# Recognizing a hydrophobic helix face on an AraC effector-binding domain

How can a small protein cover an oily surface while accommodating the polar groups around it? The target is an AraC effector-binding domain-containing protein from Hyphomicrobiales. Its site combines a largely hydrophobic helix face with the neighbouring N-terminal loop, and exposed backbone and charged side chains lie along the margins.

Target sequence: MLTLPRIVERQATHYAAVAAEVRIPFGDAIGPRMDAAAGYLDGAGVKDFGPALFKYDVIDMPRLEMQFGFVTPAPVAGNDSVKPGVLPAGKYVTVTYVGPYEDLEQATAVVIGWARLVGVEWDSTGGPDGERFASRFEIYNNGPMDEPDPNKFETEIWIKAKG

Starting binder, an 86-residue miniprotein: GEEEIVDKMVEYLKNKDFDELLDYMEELLEEYGIENKEVINLVKEAKKEKSTDMIIVAIAALFVAYEMKGGNIPEKYAQKLVKVAQ

Here is the predicted structure of the unmutated complex.
Amino acid sequence: MLTLPRIVERQATHYAAVAAEVRIPFGDAIGPRMDAAAGYLDGAGVKDFGPALFKYDVIDMPRLEMQFGFVTPAPVAGNDSVKPGVLPAGKYVTVTYVGPYEDLEQATAVVIGWARLVGVEWDSTGGPDGERFASRFEIYNNGPMDEPDPNKFETEIWIKAKG
Amino acid sequence: GEEEIVDKMVEYLKNKDFDELLDYMEELLEEYGIENKEVINLVKEAKKEKSTDMIIVAIAALFVAYEMKGGNIPEKYAQKLVKVAQ
């Protein structure tokens, strides 16, 4: 299930995450970094952090520069590995995808195709090291830890547009 | 070719022949062997609701699937469809 794509004005959002250079498939990279981010936030007394956030800073397939972490209600100090960040305010294309993660790549491709048709330009810069996005991320509203049925996984896709 | 596909879709949209457009899209799914369940479902949902927004999403899904099969839809023609639909 994929909601109708929308262009939405978003306010700035804080997060805490661990940056990593990964290659697809990157499943083994997720757990330790999410654990580190959650461990930091628990130790810092941040009681209402979440949802989980995967941020795609650079895409140079199969190589990715990513951040793995959580939305936070306010800025945090961070530590040596878990860093604060901001999802910038502005115009985004967004959808919600409900279903198993193996179809998430296709859901993303539909969103990108839609944006092309309606004339959206991404807030990104191409270069020799791939495409650098100002703000491209996924929000995991649930996951295997709290939802046993993969057909009910709810993932938001957000890609910042220019202007 | 791809120009003929887009031109036919544009003509259906101009005339508000939405049933004909969606039937044509189903024909293209079969012709190019597109079996992706999300693409098929988006076309079916667009047939039920017949909203311009759902039709545009279904067209985007079809073009993505078509390009995965080795086709190419020039951006100039893709954007032409959106302007006509508004």

The binder's fourth helix lies across this site. Each variant makes one substitution in the parent, the best design up to that point. All structures, and all gains, losses and neutral effects, are estimated by computation rather than measured.

## E67M

Binder E67 forms a salt bridge with target R116. I'd call E67M a loser for predicted binding, and the parent stands. The variant has no reliable modelled placement on the target. Methionine offers similar reach without the charge, so the ion pair probably matters.

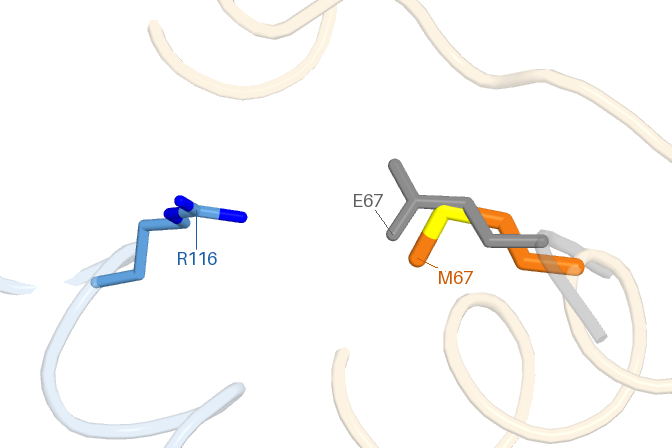
E67M beside target R116, with the old side chain gray, the new one orange and target residues blue. Only one of the repeated predictions is pictured each time, with dashes for its possible hydrogen bonds; some don't hold up in repeat predictions, and the text doesn't count them.

## V64K

Binder V64 rests against target A109. The model reports impaired binding for V64K, which is dropped. No convincing complex emerges, plausibly because a long, charged side chain fits poorly against this small nonpolar patch.

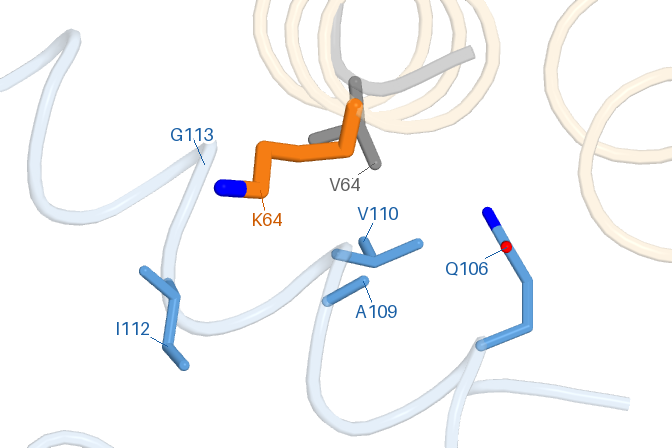
V64K with target Q106, A109, V110, I112 and G113.

## E45R

Binder E45, in helix 3, has no consistent target contact. Introduced into the binder, E45R improves predicted affinity and is carried forward. R45 hydrogen-bonds to the backbone of target L2, and binder M54 gains contact with target L4. Arginine's length and hydrogen-bond donors likely suit the exposed loop backbone.

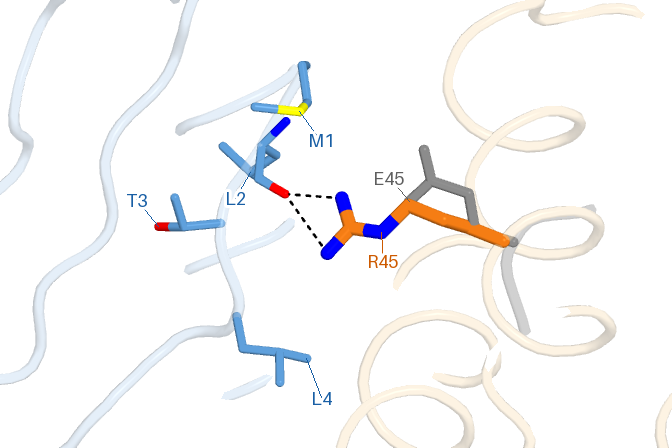
E45R with target M1, L2, T3 and L4.

## E67D

In the new parent, E67 still pairs with target R116. I'd expect E67D to be a loser for binding, and it is not kept. D67 makes no lasting target contact. Aspartate retains the charge but is one methylene shorter; taken with E67M, this suggests that both charge and reach are needed.

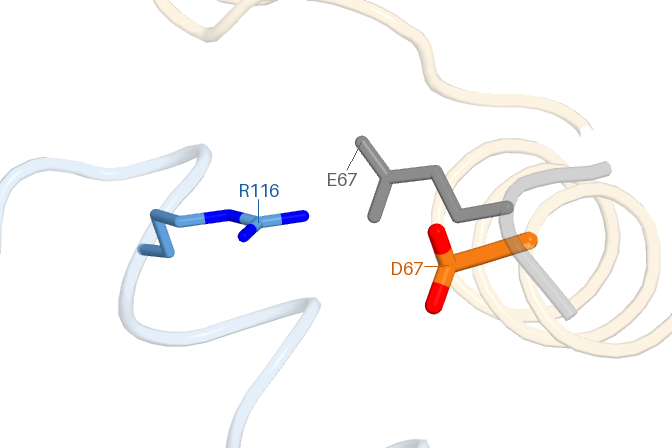
E67D with target R116.

## F63D

Binder F63 lies against target L117. The model gives F63D severely impaired binding, so phenylalanine stays. The binder's placement becomes uncertain. A carboxylate is probably costly in surroundings that suit a hydrophobic ring.

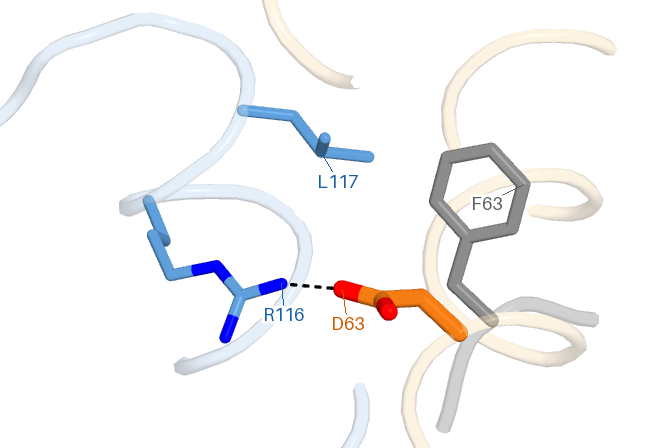
F63D with target R116 and L117.

## L42K

Binder L42, in helix 3, only grazes target V110. L42K sharply compromises predicted affinity and is discarded. No dependable arrangement of the complex is found. So light a contact hardly explains the loss, though lysine may bury a charge or disturb the binder's own packing.

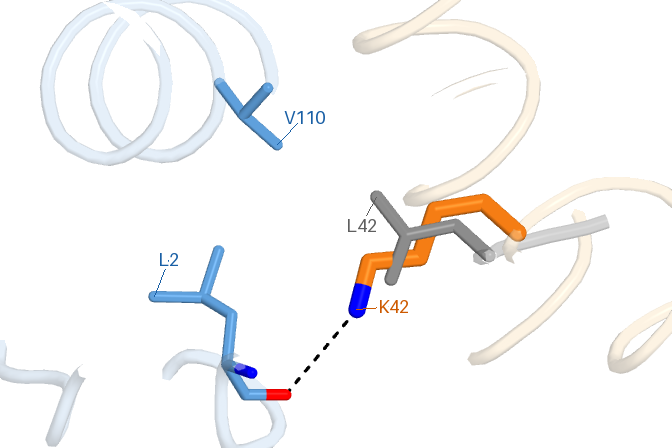
L42K with target L2 and V110.

## F63Y

This substitution adds a hydroxyl to the binder ring that meets target L117. I'd call F63Y a loser in predicted binding, though less so than F63D, and the parent remains. The docking is again uncertain. Aromaticity alone seems insufficient, perhaps because the hydroxyl lacks room or a partner.

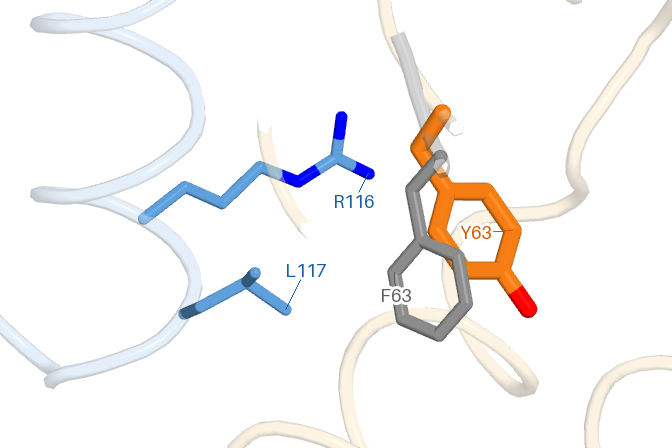
F63Y with target R116 and L117.

## V57L

Binder V57 sits against target L4, P5 and W114, where loop meets helix. Modelled binding improves greatly with V57L, which joins E45R in the parent. Leucine touches the same residues, while binder F63 loses contact with target L117. The extra carbon probably fills the junction more snugly, and leucine also favors a helix more than valine does.

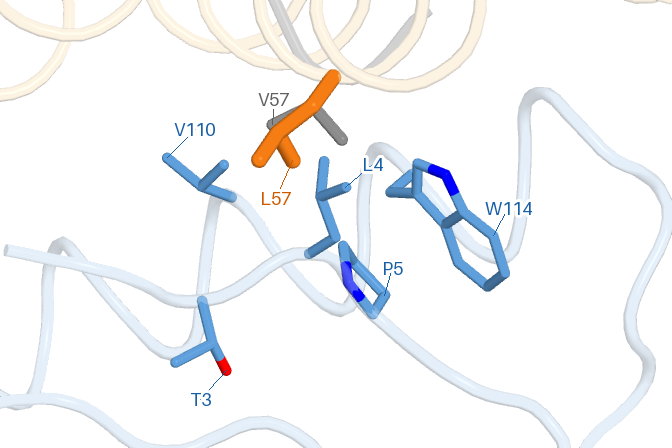
V57L with target T3, L4, P5, V110 and W114.

## E38I

Binder E38, in helix 3, brushes target M1 and L2. With E38I, predicted affinity is improved, and the substitution is retained. I38 nestles against target Y97, D103, Q106 and A107. It likely extends the buried surface while removing a negative charge near D103.

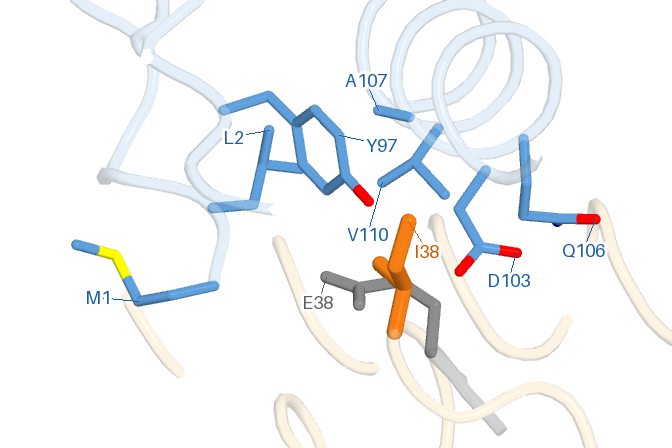
E38I with target M1, L2, Y97, D103, Q106, A107 and V110.

## N36D

Binder N36, in a loop, leans on target Q106. I'd call N36D neutral for predicted binding, so the parent is unchanged. Aspartate keeps that contact, suggesting that size matters more than charge here.

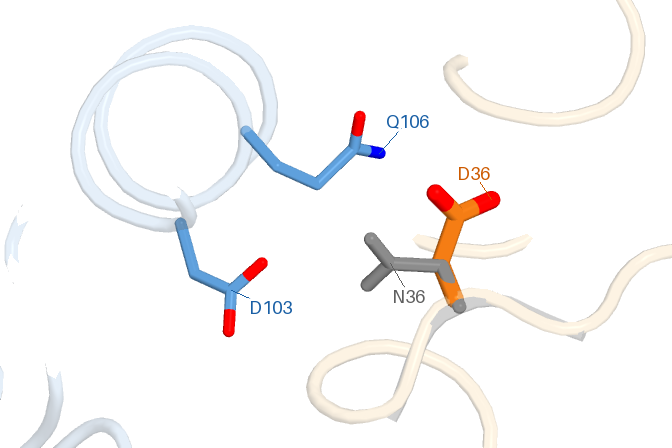
N36D with target D103 and Q106.

## M54Y

Binder M54 contacts target L4. The model shows essentially unaltered binding for M54Y, and methionine stays. Tyrosine also meets L4, but the hydrogen bond from binder R45 to target L2 disappears. Any benefit from the ring may be offset by that loss.

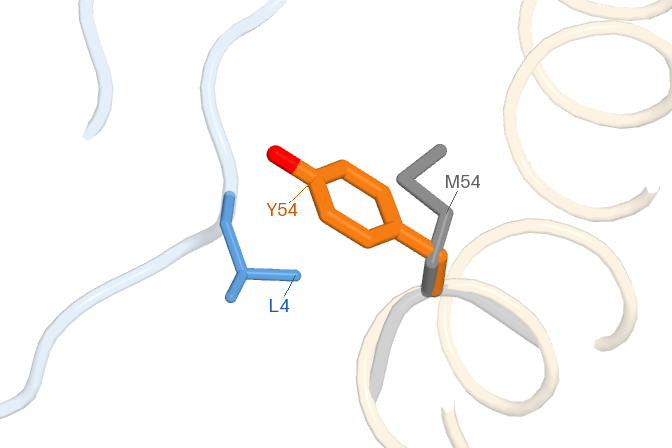
M54Y with target L4.

## E75V

Binder E75, in helix 5, makes only glancing contact with target R116. Introducing E75V raises predicted affinity, and this variant becomes the parent. V75 packs against R116, and binder Q79 gains contact with target L117. Arginine has a nonpolar stem as well as a charged tip, and valine plausibly exploits the stem.

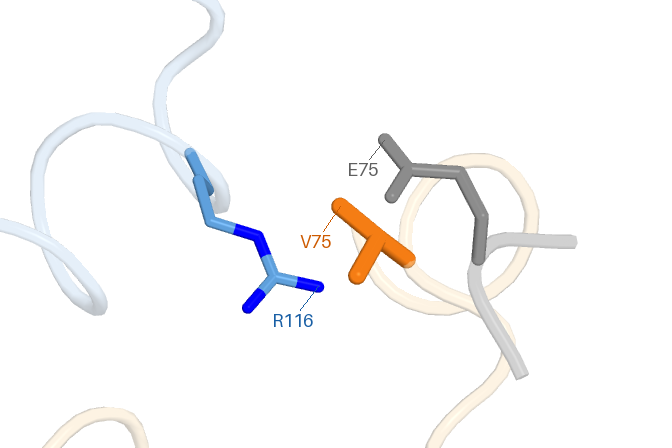
E75V with target R116.

## A61M

Binder A61 faces target V110. I'd expect A61M to be a heavy loser for binding, and it is set aside. The complex is no longer modelled with confidence. The helices probably approach too closely here to admit methionine, however hydrophobic it is.

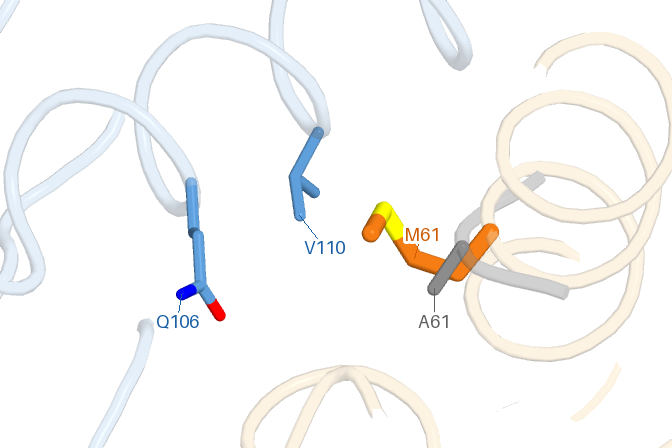
A61M with target Q106 and V110.

## F63L

Binder F63 now has no persistent target contact. The model indicates impaired binding for F63L, which is not adopted. Leucine just skims target L117, so contacts do not explain the decline. Since aspartate, tyrosine and leucine all fare worse, phenylalanine may help support the binder's own structure.

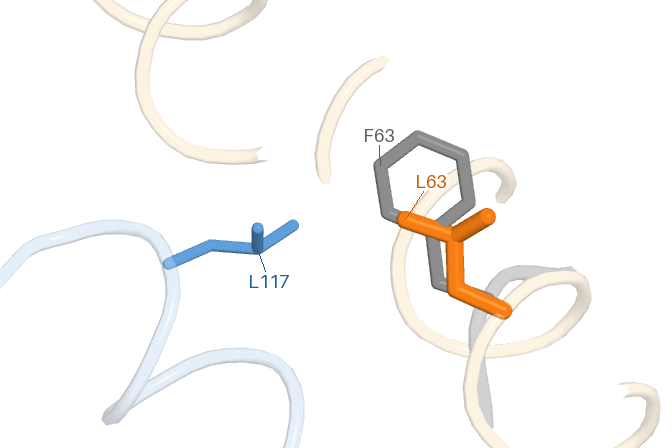
F63L with target L117.

## I38L

In this parent, binder I38 touches target D103, Q106 and A107. Predicted affinity is conserved with I38L, and isoleucine is kept. Leucine retains Q106 and A107 but loses D103, while binder V39 picks up Q106. This patch apparently accepts either branching pattern.

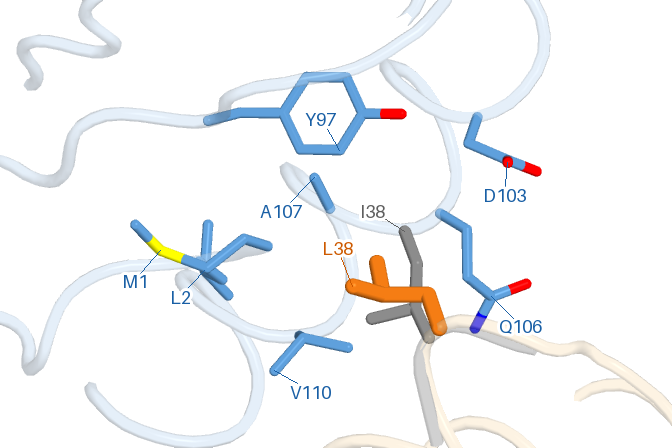
I38L with target M1, L2, Y97, D103, Q106, A107 and V110.

## V75W

Binder V75 rests on target R116. I'd call V75W neutral for predicted binding, leaving valine in place. Tryptophan spreads over target G113, R116 and L117, and binder F63 regains L117. The wider contact brings no clear advantage, perhaps because a small nonpolar group already captures the benefit available.

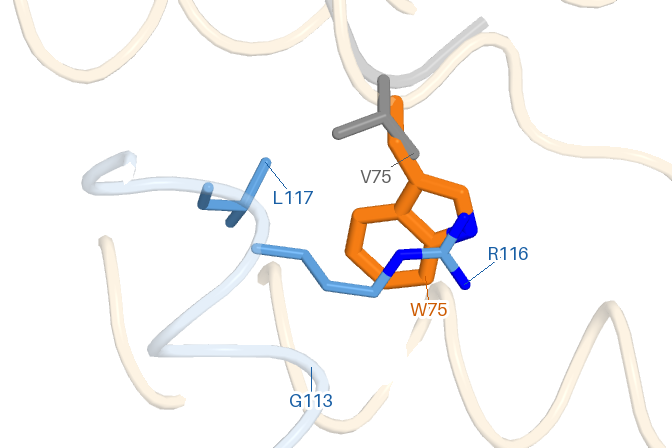
V75W with target G113, R116 and L117.

## The resulting design

The best design carries E38I/E45R/V57L/E75V. It is predicted to bind far better than the start, with a confidently modelled interface.

Final binder: GEEEIVDKMVEYLKNKDFDELLDYMEELLEEYGIENKIVINLVKRAKKEKSTDMIILAIAALFVAYEMKGGNIPVKYAQKLVKVAQ

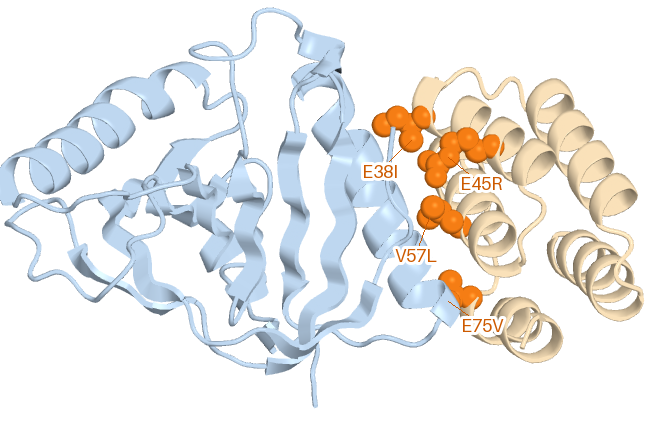
The whole final complex, with the target pale blue, the binder pale orange and side chains that differ from the start as orange spheres.

## What this target asks of a binder

The predictions favor a closely fitted hydrophobic centre. Binder position 57 prefers leucine to valine against target L4, P5 and W114. Nearby, small side chains face the target helix: binder A60 on W114, A61 on V110 and V64 on A109. Binder V82 covers target L117 and V118.

At the margins, the predictions favor isoleucine or leucine at binder position 38, against target Q106 and A107, and a nonpolar residue at 75, against target R116. Polar contacts appear to depend on reach: binder R45 extends to the backbone of target L2, and binder E67 to the charge of R116. Binder Q79 also hydrogen-bonds to the R116 backbone, though it is never varied. Positions 36 and 54 tolerate the alternatives tried.

The computed results argue against lysine at binder positions 42 and 64, bulk at 61, and shortening or neutralizing E67. They also favor keeping F63, even when it makes no steady contact with the target.